The target was a non-LTR retroelement reverse transcriptase from Arabidopsis.

Target sequence: MRRWGLSIPSDCVLCSGNAEFREHLFFGCGVSFAVWGNFMFRASLTPPLLFMDCLTWVLSPSRDPNISLIIKLVFQASIYFLWKERNRRLHDHASRSSTAIIKEIKVILTAKLDPLSRRSEFDAPDNSLLSTWFRYFN

Starting minibinder: LSGYKNLSEEDIIFMKKILLIRVGILKDEGDPDPREKAYEILKEQFPDLPDDVKEELKEYAKNLN

A model of the two together, with the target as the first chain:
Amino acid sequence: MRRWGLSIPSDCVLCSGNAEFREHLFFGCGVSFAVWGNFMFRASLTPPLLFMDCLTWVLSPSRDPNISLIIKLVFQASIYFLWKERNRRLHDHASRSSTAIIKEIKVILTAKLDPLSRRSEFDAPDNSLLSTWFRYFN
Amino acid sequence: LSGYKNLSEEDIIFMKKILLIRVGILKDEGDPDPREKAYEILKEQFPDLPDDVKEELKEYAKNLN
Repeated sequence: MRRWGLSIPSDCVLCSGNAEFREHLFFGCGVSFAVWGNFMFRASLTPPLLFMDCLTWVLSPSRDPNISLIIKLVFQASIYFLWKERNRRLHDHASRSSTAIIKEIKVILTAKLDPLSRRSEFDAPDNSLLSTWFRYFN
Repeated sequence: LSGYKNLSEEDIIFMKKILLIRVGILKDEGDPDPREKAYEILKEQFPDLPDDVKEELKEYAKNLN
């Protein structure tokens, strides 16, 4: 069953086209790829396509500490909101577009990064955490 | 509702890597209890996980650096 509970997974609830499994949900599905890819392609990053390789890559994705932290936060937020959206569609019969999910992530990331950017280890005159976010990912 | 019953070993490995990445983020943020908080965040994100899987992930998180 595609619905919530103890049922056997079937079609992906996000795209309705393919069986739901880990590699499809993160980030092979059209919906999930649009979310993750929005941030990665805007930043001109090319994460591995195979999900297990992507997990390894995200552990150390950049030599720039600000870019690295932002990639990790965007990765975690993407997984969280896509899983939340999947559950929402299964249980509440309500859905959000990939565009709406992206906007939600931008709001949460900005709110998260603002206080972090004020700490000395993340704040440089021309390379703050928040300025990196707005320049490359937002 | 209860969680998925047929989680694969690869699904559990995925969850462990999510914990590892989150512990790293929380340490970078200076969180006093990064391992415990990482598990609590994962539990909130995946509330439908079976209880035995949740217990395995909790123990895994406690043993991270």

All structures and outcomes described here are computed predictions that have not been checked by experiment.

## Step 1: F46W

The F46W variant's predicted affinity for the target decreased. In the starting binder, the loop residue F46 rested against target W83. With tryptophan there, the binder could not be placed reliably, so its new contacts were unknown. The larger ring may have fitted poorly in these surroundings. The starting design remained the current lead.

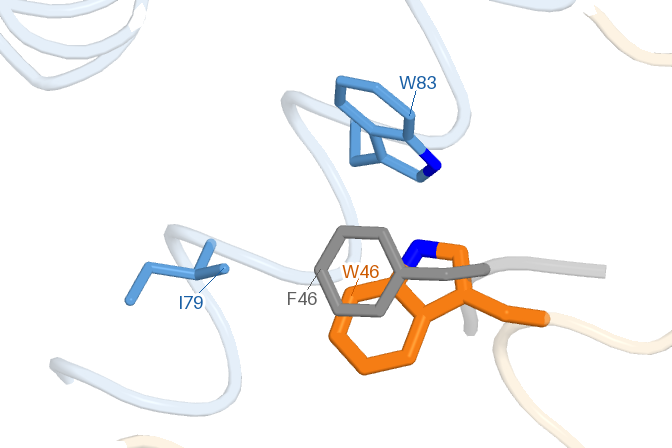
F46W near target I79 and W83, with the old side chain in gray, the new one in orange and target residues in blue. Only one of the repeated predictions is pictured each time, with dashes for its possible hydrogen bonds; a bond that most other predictions lack is treated as absent in the text.

## Step 2: D48F

Under D48F, modelled binding to the target was severely impaired. Binder D48 sat in a loop without any lasting target contact, yet replacing its small, charged side chain with an aromatic ring left the bound arrangement uncertain. The contacts did not explain the loss, and the change was dropped.

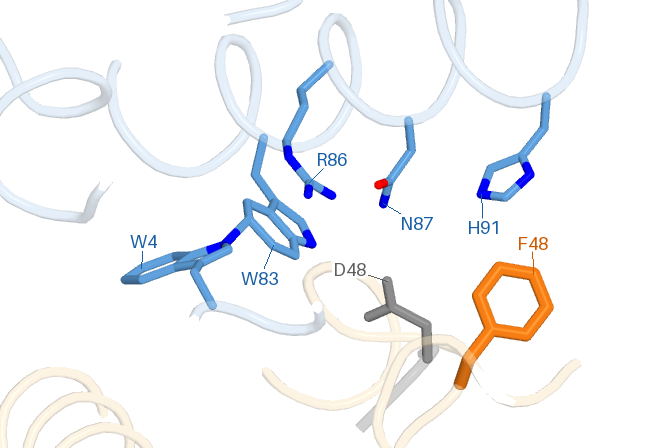
D48F, shown with target W4, W83, R86, N87 and H91.

## Step 3: L1M and F46I

Introducing L1M and F46I brought a steep decline in predicted binding. Both positions lay in binder loops, where L1 had touched target H91 and F46 had met target W83. No trustworthy complex emerged for the variant. Isoleucine may have been a poor substitute for a flat ring beside W83, but the two effects could not be separated, and neither change was kept.

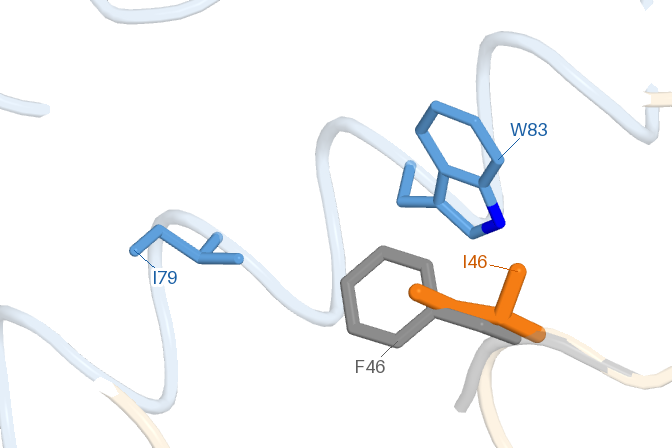
F46I near target I79 and W83, with the variant overlaid on the earlier design's pose.

## Step 4: I21Q

All told, the I21Q variant was expected to bind the target more weakly. I21, in the binder's first helix, had nestled among target V58, L59, K72, F75 and Q76. Glutamine brought a polar amide to this largely nonpolar site, and the binder's placement became doubtful. Burying an amide without hydrogen-bond partners is costly, which probably accounted for the result. I21 stayed.

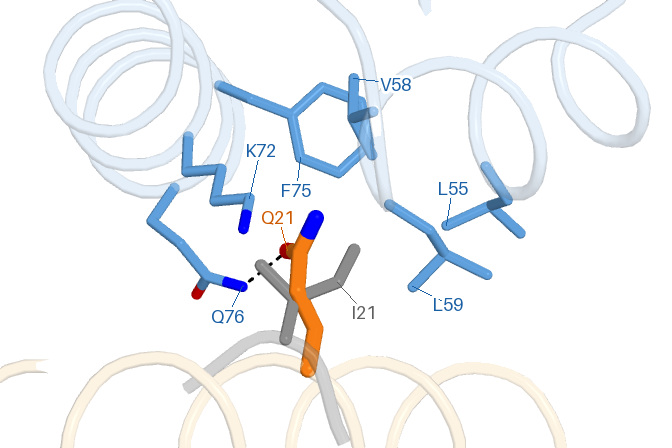
I21Q among target L55, V58, L59, K72, F75 and Q76.

## Step 5: I18M and F46W

Here I18M and F46W were examined together. Computed binding to the target was enhanced by the pair. In the first helix, binder M18 kept the backbone hydrogen bond that I18 had made to target Q76 and added packing against Q76 and I79. Binder W46 lay against target W83, as F46 had. Elsewhere, binder D28 gained a salt bridge to target K72, and binder E29 reached target L69.

Since F46W alone had fared worse, methionine evidently helped in its presence, perhaps because a flexible, unbranched side chain could reach surface that isoleucine missed. I18M was never tried alone, so the value of W46 remained unclear. The double variant became the current lead.

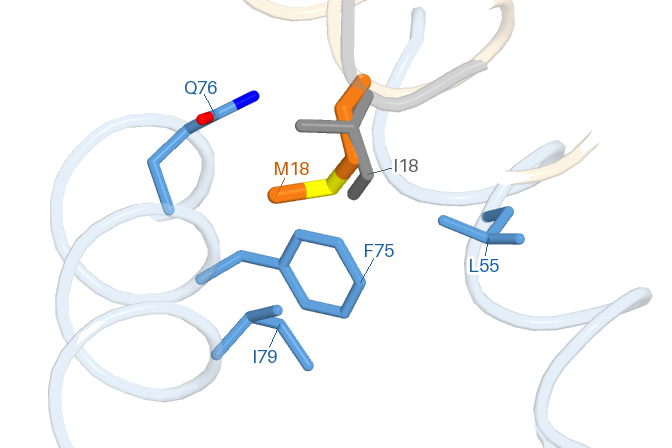
I18M beside target L55, F75, Q76 and I79.

## Step 6: D28A

The D28A variant's modelled affinity for the target increased. This first-helix position gave up its salt bridge to target K72 and instead touched target L69, while binder E29 lost its own contact with L69. Exposed salt bridges often contribute little, and alanine favors a helix more than aspartate does, so a steadier helix and a small nonpolar contact may have outweighed the lost charge pair. D28A joined the current lead.

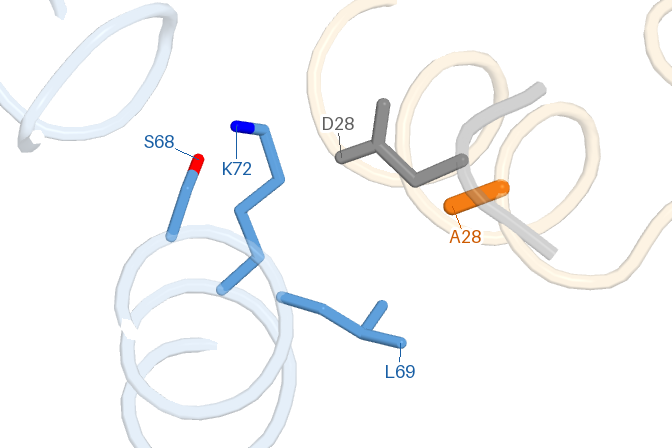
D28A next to target S68, L69 and K72.

## Step 7: E10M and E29L

Predicted binding under E10M and E29L, both in the first helix, was impaired. Binder E10 had formed a salt bridge with target R22 while sitting near the like charge of target E23; M10 met target M52 instead. Binder L29 kept the packing with target L116 and the backbone hydrogen bond to R119 and added F122, but lost glutamate's salt bridge to K112.

The binder also moved, bringing its K17 against target M52 and taking its A28 off target L69. The new nonpolar contacts apparently did not repay the lost charge pairs, although this step alone could not divide the blame. Both changes were discarded.

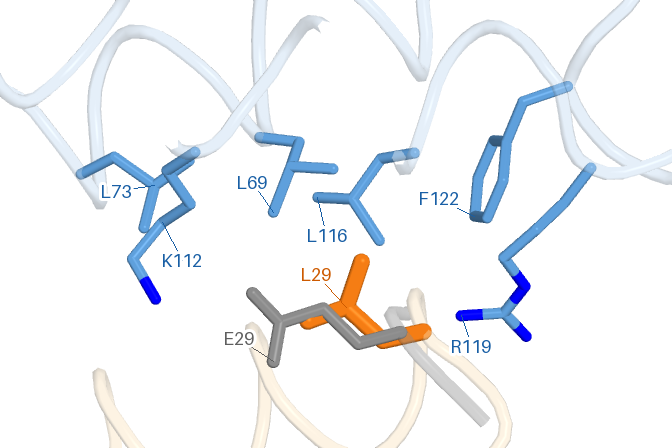
E29L with target L69, L73, K112, L116, R119 and F122.

## Step 8: E10Y

Introducing E10Y gave a decline in expected binding. The binder's tyrosine leaned on target R22 and M52 and hydrogen-bonded to E23, removing a possible repulsion. However, the salt bridge to R22 disappeared and the binder shifted. That charge pair seemed to be worth more than the contacts replacing it, and E10 was retained.

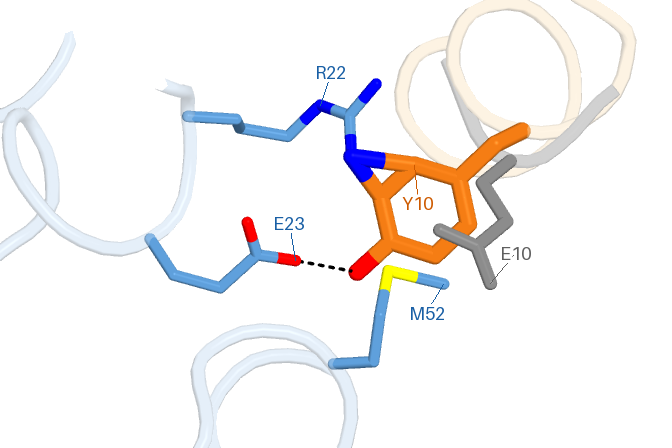
E10Y near target R22, E23 and M52.

## Step 9: K5Y

Overall, the K5Y variant was predicted to bind about as well as the current lead. Binder K5, in the N-terminal loop, had no consistent partner, whereas tyrosine reached target G5. Glycine offers little surface for a ring, which may be why the contact made no clear difference. The change was not carried forward.

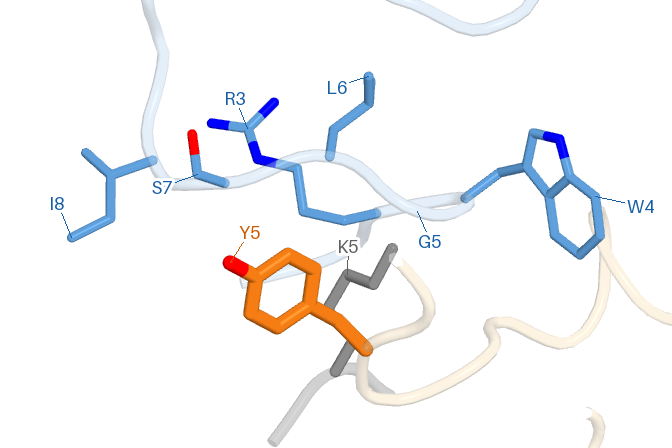
K5Y alongside target R3, W4, G5, L6, S7 and I8.

## Step 10: E29L

Here E29L was examined alone. Modelled binding was greatly diminished by it. The binder's leucine still touched target L116, but both the salt bridge to K112 and the backbone hydrogen bond to R119 were lost as the binder changed position. Glutamate therefore appeared to anchor this end of the first helix. The milder loss in step 7, where the R119 bond survived, suggested that E10M had partly cushioned the change. The current lead kept E29.

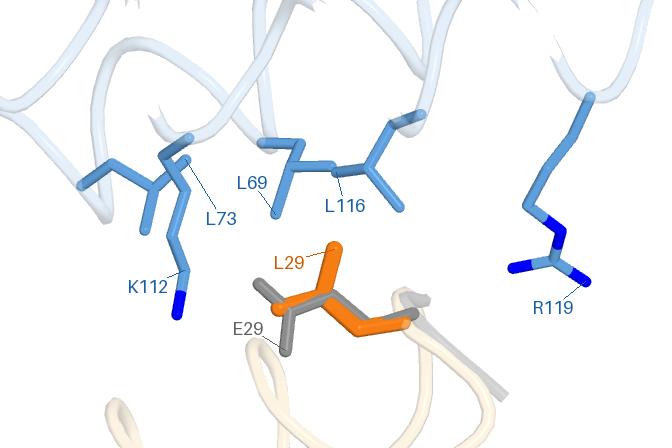
E29L with target L69, L73, K112, L116 and R119.

## Step 11: I13L

The I13L variant's computed affinity for the target was roughly maintained. At this first-helix position, isoleucine and leucine both lay against target M52. They share size and nonpolar character, and the contact seemed indifferent to their branching. The current lead was unchanged.

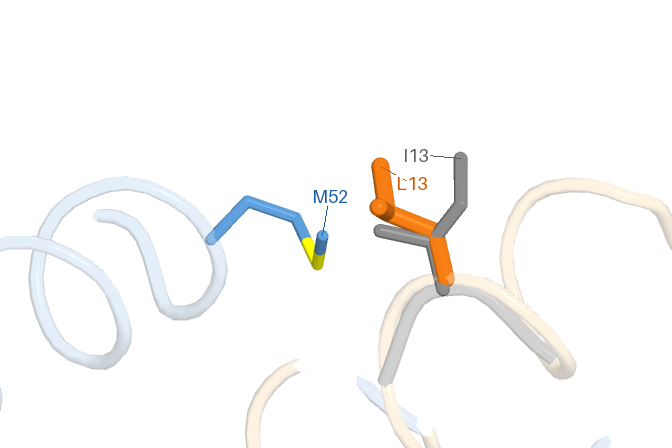
I13L beside target M52.

## Step 12: I21E

Under I21E, predicted binding was badly impaired. In place of isoleucine's fit among target V58, L59, K72, F75 and Q76, there was no dependable bound arrangement. A charged carboxylate is even harder to remove from water than an amide, which plausibly explained why glutamate fared so poorly despite the nearby K72. As in step 4, the binder kept I21.

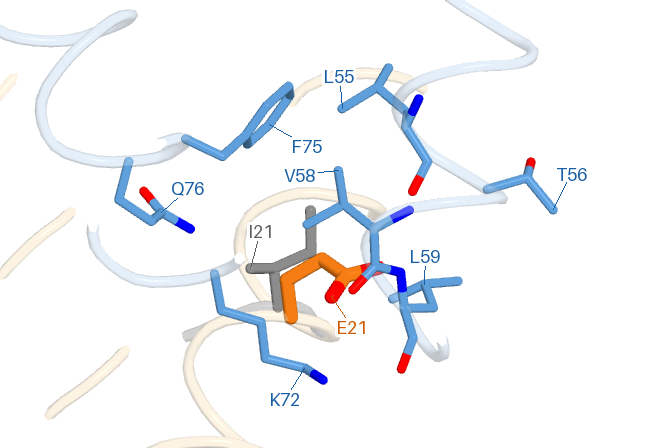
I21E overlaid on the earlier design's pose, with target L55, T56, V58, L59, K72, F75 and Q76.

## Step 13: Q45I

Introducing Q45I produced a decline in modelled binding. Q45, in the binder's second helix, had rested on target Y80, while isoleucine found no stable partner. Binder F14 and W46 both gained contact with target W4, but this did not rescue the variant. The shorter, branched side chain probably could not reach Y80, and the change was set aside.

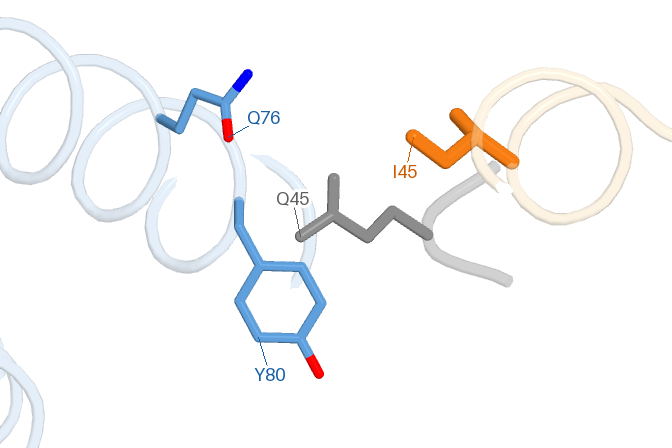
Q45I near target Q76 and Y80.

## Step 14: M15F

All told, the M15F variant was predicted to bind the target much more strongly. Binder M15, in the first helix, had made no persistent contact, whereas phenylalanine settled against W4 in a target loop. A rigid ring offers tryptophan a broad packing surface and loses less freedom on binding than methionine does, a likely source of the gain. This variant became the current lead.

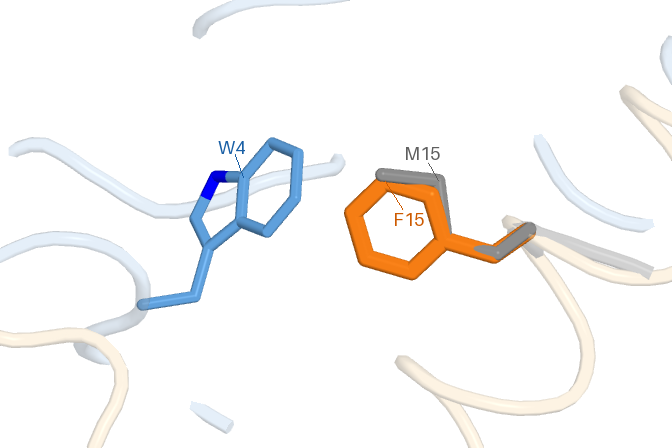
M15F next to target W4.

## Step 15: F14I and I25L

Here F14I and I25L, both in the first helix, were examined. Expected binding was sharply diminished by them. Binder I14 kept phenylalanine's contacts with target R22, F51 and L55 and added W4 and M52, but lost I79. Binder L25 kept target L69, K72 and L73 and added Q76.

Binder A28 gained a backbone hydrogen bond to target R119, but binder M18 lost its hydrogen bond to target Q76 and its packing with Q76 and I79. This loosening at the middle of the interface may have caused the loss, though it could not be assigned to either change. Neither was kept.

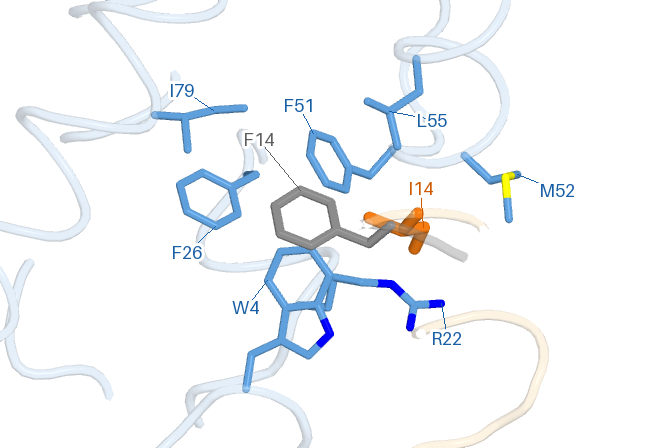
F14I among target W4, R22, F26, F51, M52, L55 and I79.

## Step 16: M18L and E29W

With M18L and E29W, predicted affinity for the target decreased. Binder L18 held the backbone hydrogen bond to target Q76 but lacked methionine's packing with Q76 and I79. Binder W29 spread across target L69, L73 and L116 and kept the backbone bond to R119, but gave up the K112 salt bridge. Binder F14 also picked up target F26. Either the lost packing or the lost charge could have been responsible, and both changes were dropped.

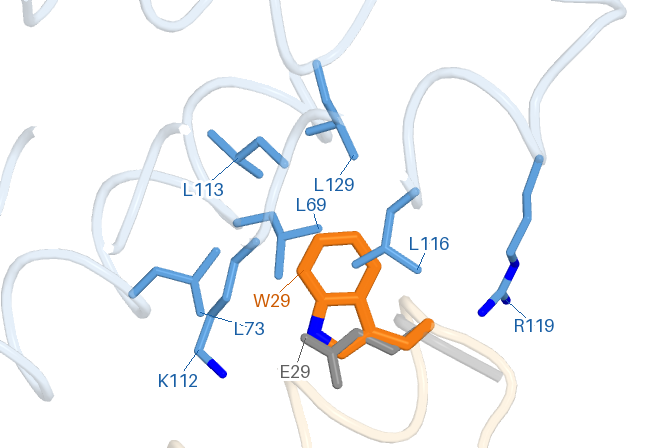
E29W with target L69, L73, K112, L113, L116, R119 and L129.

## The final design

The best design in the series came from step 14 and carried M15F, I18M, D28A and F46W. It was predicted to bind far better than the start, and its interface was modelled with confidence.

Final sequence: LSGYKNLSEEDIIFFKKMLLIRVGILKAEGDPDPREKAYEILKEQWPDLPDDVKEELKEYAKNLN

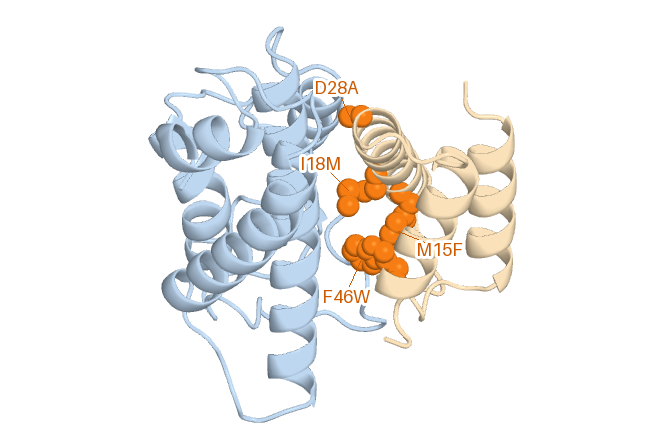
The final complex, with the target in pale blue, the binder in pale orange and the side chains that differ from the start as orange spheres.

## What the target favored

The predictions favored a nonpolar face along the binder's first helix: F14 against target F51, L55 and I79, an aromatic ring at position 15 against W4, methionine at 18 against Q76 and I79, I21 among V58, L59 and F75, and I25 against L69 and L73. Alanine was preferred to aspartate at binder position 28, while position 13 accepted isoleucine or leucine.

They also favored acidic residues at both ends of that face, with binder E10 and D11 paired with target R22, and binder E29 with target K112. Beyond this helix, binder Q45 met target Y80, and a ring at binder position 46 met target W83, although tryptophan there was part of an improvement only alongside M18.

The changes to avoid, by these predictions, were polar or charged residues at binder position 21, trading the glutamates at 10 or 29 for extra packing, isoleucine at 45, phenylalanine at 48, and the pairs L1M with F46I and F14I with I25L.